# Substitutions in a minibinder against a Eubacteriales arylesterase

The target was an arylesterase from Eubacteriales.

Target sequence: MRTVCLGDSFTQGYGVKRDENWVHLLNAPCSTFINKGISGDTTGGMLARFCHDAVNENPNYLFLAGGVNDLIAGVSETVPQANYFAMVHQAYHHSLIPVICTTPPFDPEAARAGWSEFTDFDLVKSRYKALRSWLLKLAAAYGLFYVDFYGEFEKTLSQNPDKDFYIDGIHLTPEGHEIIASIVLDALRGF

Starting binder: PRETAYFRWVHANKKYMTEEELDLLLFFDLSGDEDGDEFDPYDTGYLPEEIQEVIKRVIEEGAR

A model of the two together, with the target as the first chain:
Amino acid sequence: MRTVCLGDSFTQGYGVKRDENWVHLLNAPCSTFINKGISGDTTGGMLARFCHDAVNENPNYLFLAGGVNDLIAGVSETVPQANYFAMVHQAYHHSLIPVICTTPPFDPEAARAGWSEFTDFDLVKSRYKALRSWLLKLAAAYGLFYVDFYGEFEKTLSQNPDKDFYIDGIHLTPEGHEIIASIVLDALRGF
Amino acid sequence: PRETAYFRWVHANKKYMTEEELDLLLFFDLSGDEDGDEFDPYDTGYLPEEIQEVIKRVIEEGAR
Repeated sequence: MRTVCLGDSFTQGYGVKRDENWVHLLNAPCSTFINKGISGDTTGGMLARFCHDAVNENPNYLFLAGGVNDLIAGVSETVPQANYFAMVHQAYHHSLIPVICTTPPFDPEAARAGWSEFTDFDLVKSRYKALRSWLLKLAAAYGLFYVDFYGEFEKTLSQNPDKDFYIDGIHLTPEGHEIIASIVLDALRGF
Repeated sequence: PRETAYFRWVHANKKYMTEEELDLLLFFDLSGDEDGDEFDPYDTGYLPEEIQEVIKRVIEEGAR
């Protein structure tokens, strides 16, 4: 099994070692996971490099996890929606299995303190929830495989209210990455 | 690709598999076989015998 993970800092593993990143943790003797995350990347950036970073790796599965950086940049939700739809069609054209991924929730207060006091992270989170809802509806309407990291990680947070899985309110600790890897394995079995 | 059709077939037939059989078929390196043919569950001689045996049993189970 050969999987490309196309995405942003969540996929790249910002703030953790390579061997602590959830994509790396999923590698096994008969299962290859290839990290194509770029910190700060948008869905437009993912689409632009789709052939080079995803198609040219000849994967079976293509995980698509992005859109937060589009919304941080103040881009309308219609843009990441169109780019996701285009990437799904590109995956089918190249006989790849597209997997729609949401990204884990972030803490707006901690993100403001850690990254930018001028970014309205409460608005970004609200708009990302709308994008997540649309992505899950897209997956249901077209019979696509999906991984709802947002929803599954919310369960983790609610079950562990005194634990901190964030480095900076956005990016995950090594333990957060371990949970993400476990969510992926369960999802693959459930497709 | 032939590999993509294989994994789609595995997911479509998981109800006839044990968890161990599903893991065996999912976590399998299909790399290096490129000939462009679609996956055919009736023509599996290029696969490991353990995987061929699961596919054969799944076909028989689905035919009942």

All structures and binding effects described here were computed, not measured.

## The N-terminus and helix 1

In round 1, the F7H form of the binder was predicted to grip the target far less tightly than the starting design, which remained the incumbent. F7, on binder helix 1, had rested against target M1, N60 and Y61, whereas the variant could not be placed reliably. The smaller, more polar histidine was probably a poor partner for the methionine and tyrosine.

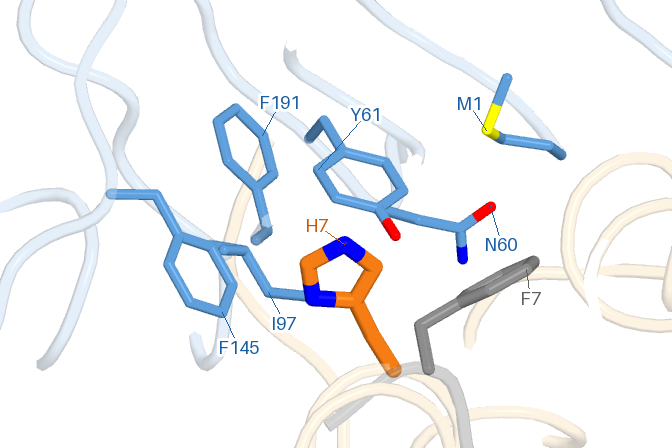
F7H overlaid on the incumbent's pose, with the old side chain gray, the new one orange, and target M1, N60, Y61, I97, F145 and F191 blue. Here and below, any dashes link polar atoms that lie close in one sampled model; the discussion ignores those that don't recur across predictions.

Round 2 put P1S on the binder; predicted affinity roughly matched the incumbent's, and the substitution was not kept. The terminal proline had leaned on target S95, while serine only grazed S95 and N60. Binder T4 also moved its hydrogen bond from the target's S95 backbone to N60, apparently an even trade.

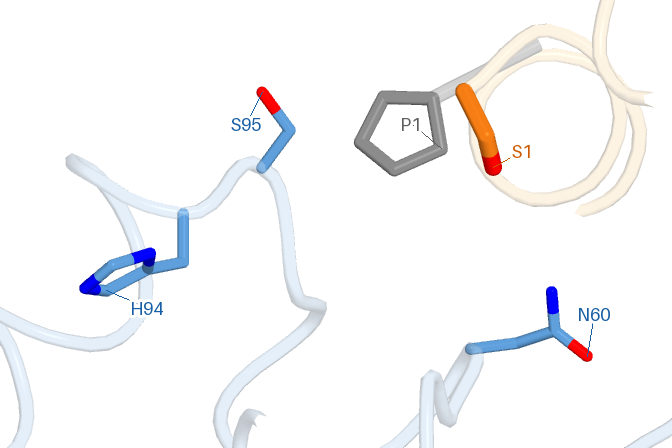
P1S beside target N60, H94 and S95.

Round 3 evaluated H11Q, which badly hurt modelled binding. H11, on binder helix 1, had hydrogen-bonded to target Y61 and nestled against F145 and F191. With glutamine, no dependable pose emerged. Glutamine can form hydrogen bonds too, so the loss suggested that histidine's flat ring mattered among these aromatic neighbours.

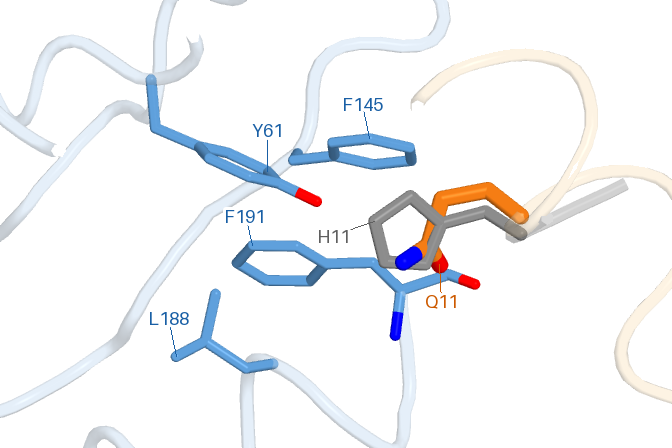
H11Q overlaid on the incumbent's pose, with target Y61, F145, L188 and F191.

With H11F in round 4, the binder was expected to bind far less avidly, and its position on the target was again uncertain. Phenylalanine supplied a ring but had no way to hydrogen-bond to target Y61. Together, the two replacements implied that the site favored a compact ring and a polar atom in the same side chain.

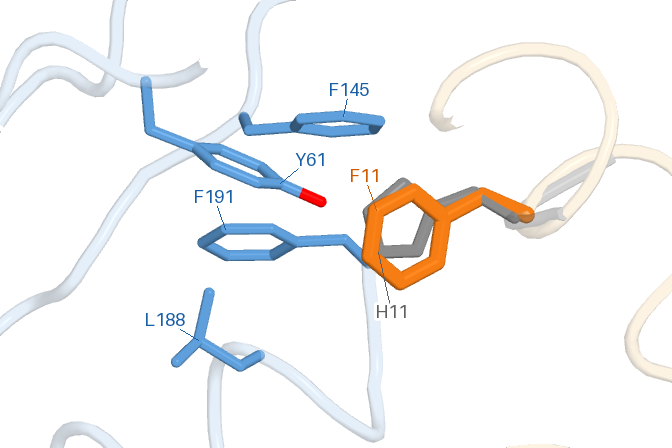
H11F overlaid on the incumbent's pose, with target Y61, F145, L188 and F191.

## The edge of the interface and positions beyond it

In round 5, the P1S+V54A form was predicted to hold the target much more weakly and was dropped. Binder V54, in helix 3, had made no lasting target contact, and the variant gave no trustworthy pose to compare. Since P1S alone had been neutral, suspicion fell on V54A, whose smaller side chain may have loosened the binder's own fold.

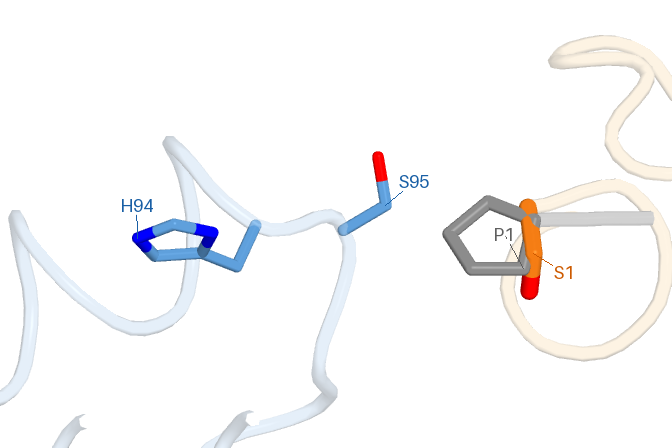
P1S in the P1S+V54A variant, with target H94 and S95.

Round 6 put P1S+G32T on the binder; computed affinity increased, and this variant became the incumbent. Binder S1 just brushed target N60, and loop position 32 had no steady target contact before or after. Binder T4 switched its hydrogen bond as in round 2, and D23 settled against target R189. Meanwhile, binder F28 lost its backbone hydrogen bond to target M1, and D29 lost its packing against target C30.

The comparison with P1S alone pointed to G32T, at least in this pairing. The contacts did not clearly explain the gain, though threonine may have stiffened a loop that glycine left flexible.

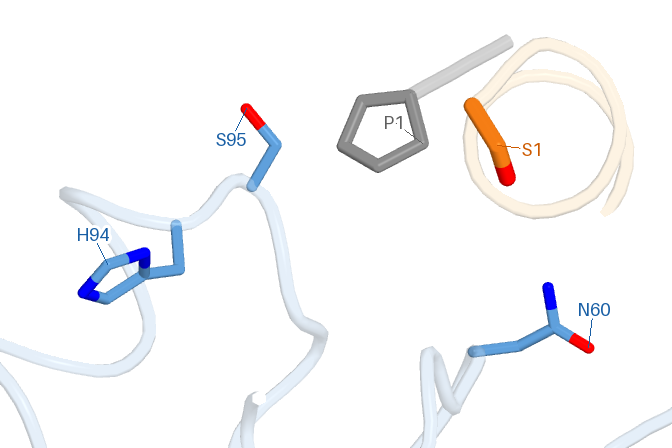
P1S in the P1S+G32T variant, with target N60, H94 and S95.

## Helices 1 and 2 and the following loop

Round 7 evaluated F7I+F27Q, which sharply reduced predicted binding and left no convincing pose. Binder F7 had lain against target M1, N60 and Y61, and F27, on binder helix 2, against target M1 and L185. Removing both rings plausibly stripped the nonpolar cover from that methionine, but neither substitution could be blamed separately.

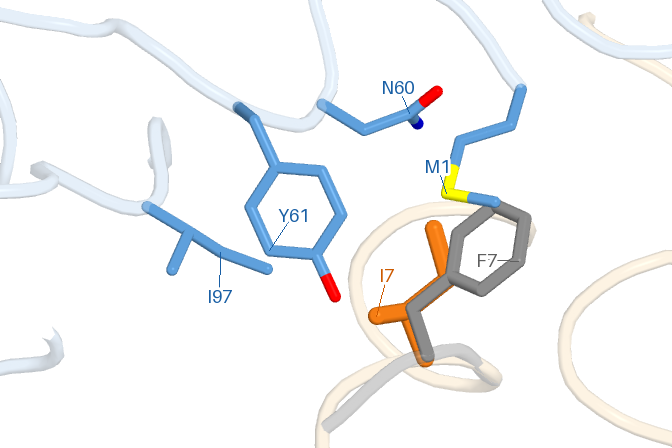
F7I in the F7I+F27Q variant, with target M1, N60, Y61 and I97.

With R8L in round 8, the binder was expected to bind far less avidly than the incumbent. R8, on binder helix 1, had donated a hydrogen bond to the backbone of target L96 and lain along I97. A leucine side chain could not make that bond, but the variant's placement was too uncertain to establish the cause.

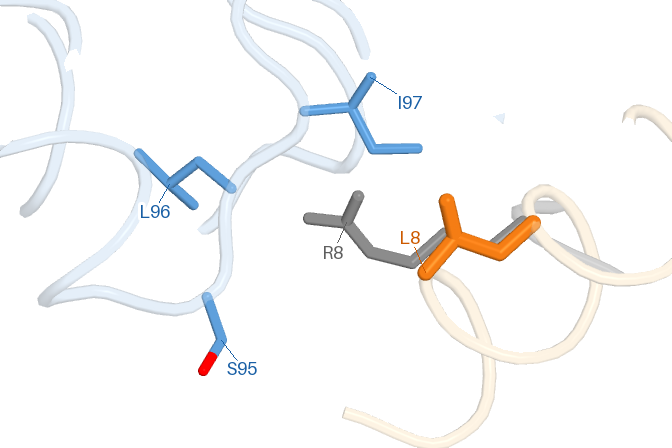
R8L overlaid on the incumbent's pose, with target S95, L96 and I97.

In round 9, the F28G form was predicted to grip the target far more tightly, making P1S+F28G+G32T the incumbent. This loop position, just past binder helix 2, only skimmed target C30 as either residue. The changes came elsewhere: binder E3 gained a hydrogen bond and packing with target N60, and binder F27 reached target L188, although D23 lost its packing against target R189. Shedding a bulky, little-used ring, or gaining glycine's backbone freedom, may have let the helices seat better.

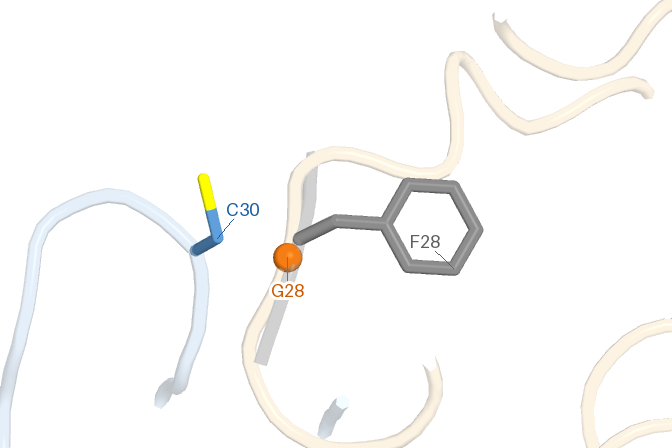
F28G beside target C30.

Round 10 put E3L+F7G on binder helix 1; modelled affinity fell steeply, and no reliable arrangement was found. Leucine could not keep E3's hydrogen bond to target N60, and glycine left nothing to fill F7's place against target M1, N60 and Y61. The result fitted the earlier losses involving F7, without separating the two substitutions.

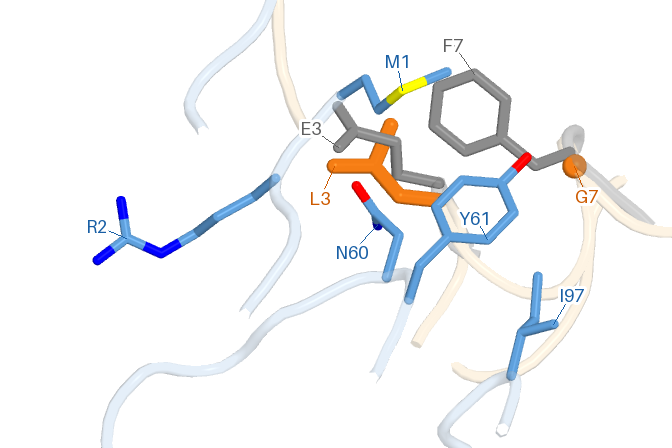
E3L+F7G overlaid on the incumbent's pose, with target M1, R2, N60, Y61 and I97.

Round 11 evaluated T4K, which greatly weakened computed binding. Threonine, on binder helix 1, had hydrogen-bonded to target N60 and fitted against N60 and I97. Lysine instead bonded to target N58 and the backbones of P59 and S95, while lying across N60, S95 and L96. Binder R8 lost its bond to target L96, and binder F27 its contact with target R189. The long side chain seemed to make its new bonds at the expense of the wider fit.

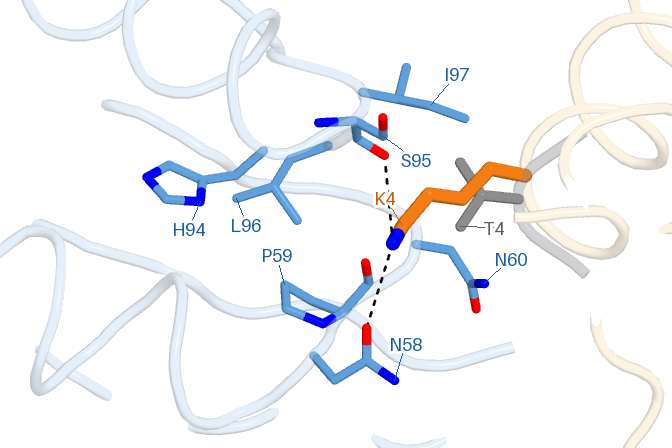
T4K among target N58, P59, N60, H94, S95, L96 and I97.

With D29Y in round 12, the binder was expected to bind much less avidly. D29, in the loop after binder helix 2, had sat against target C30, and the variant had no well-defined pose. Tyrosine may have been too bulky there, or aspartate may have helped shape the loop.

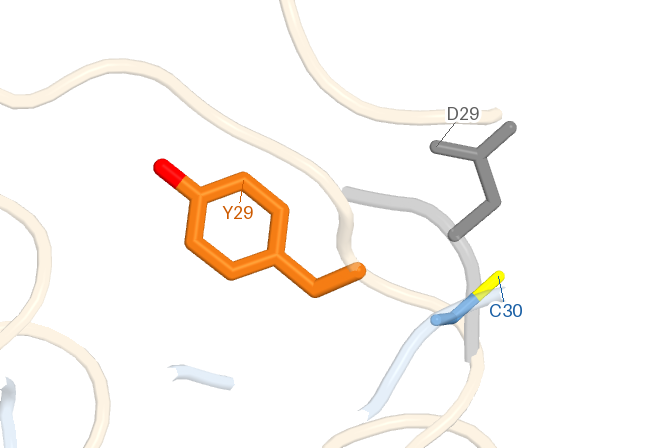
D29Y overlaid on the incumbent's pose, with target C30.

In round 13, the F27I form was predicted to grip far less tightly. The incumbent's phenylalanine had spanned target M1 and the helical residues L185, L188 and R189, whereas isoleucine met only target S31. A new contact between binder E19 and target R189 did not compensate. Hydrophobicity alone appeared insufficient, and the patch probably needed the ring's reach and broad face.

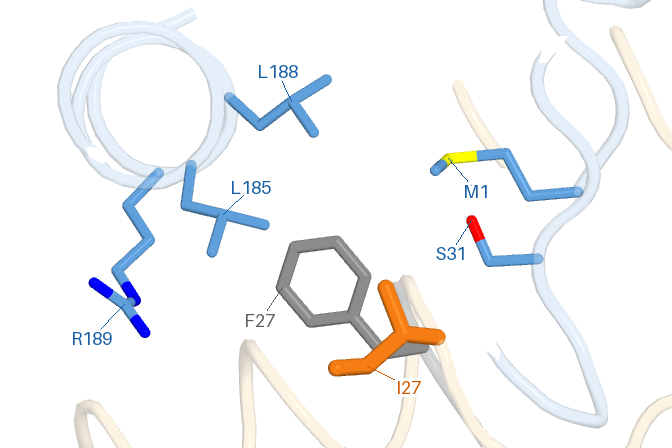
F27I with target M1, S31, L185, L188 and R189.

Round 14 put R8L on the binder, now carrying F28G; predicted affinity about matched the incumbent's, and arginine was retained. Leucine gave up the hydrogen bond to the target's L96 backbone, but stayed against I97 and reached F145, so nonpolar packing may have offset the loss. The contrast with round 8 suggested that this exchange was tolerable only once F28G had improved the fit elsewhere.

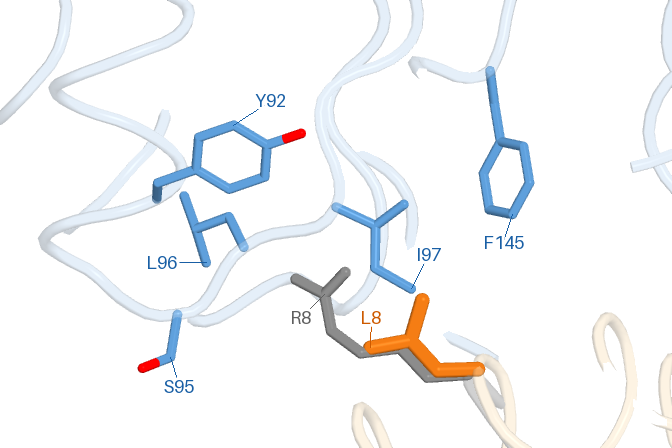
R8L with target Y92, S95, L96, I97 and F145.

Round 15 evaluated R2I, which helped predicted binding and was carried forward. Neither residue, at the start of binder helix 1, made a lasting target contact, so contacts did not explain the gain. An effect on the helix itself or on the binder's charge was possible.

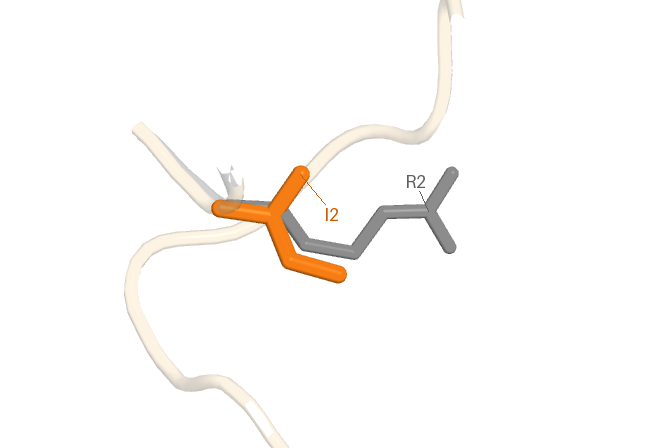
R2I, with no target residue near enough to be drawn.

## The whole interface

The best design overall was P1S+R2I+F28G+G32T. It had a confidently modelled interface and was predicted to bind far better than the starting design.

Final binder: SIETAYFRWVHANKKYMTEEELDLLLFGDLSTDEDGDEFDPYDTGYLPEEIQEVIKRVIEEGAR

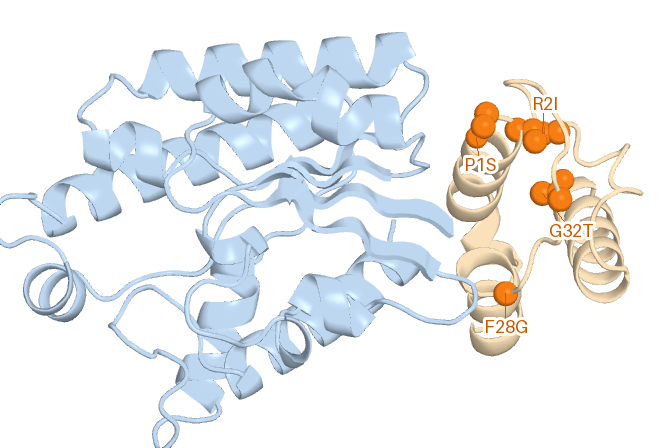
The final complex, with the target pale blue, the binder pale orange, and side chains that differ from the start as orange spheres.

The predictions favored a binder with rings at positions 7, 11 and 27: phenylalanine at 7 against target M1, N60 and Y61; histidine at 11, bonding to target Y61 beside F145 and F191; and phenylalanine at 27 across target M1, L185, L188 and R189. They also favored a small hydrogen-bonding threonine at 4, by target N60, and a compact aspartate at 29, by target C30. Arginine was the safer choice at 8, since leucine was tolerated only with F28G.

Other contacts were present but never varied. Binder L22 and L26 lay against target R189, which formed a salt bridge with binder D23, and binder K14 rested on target G190 and F191.

The predicted gains came from positions with little or no target contact: glycine at 28, isoleucine at 2, and threonine at 32 alongside serine at 1. The predictions argued against the replacements tried for the three rings, against long or bulky side chains at 4 and 29, and probably against shrinking binder V54.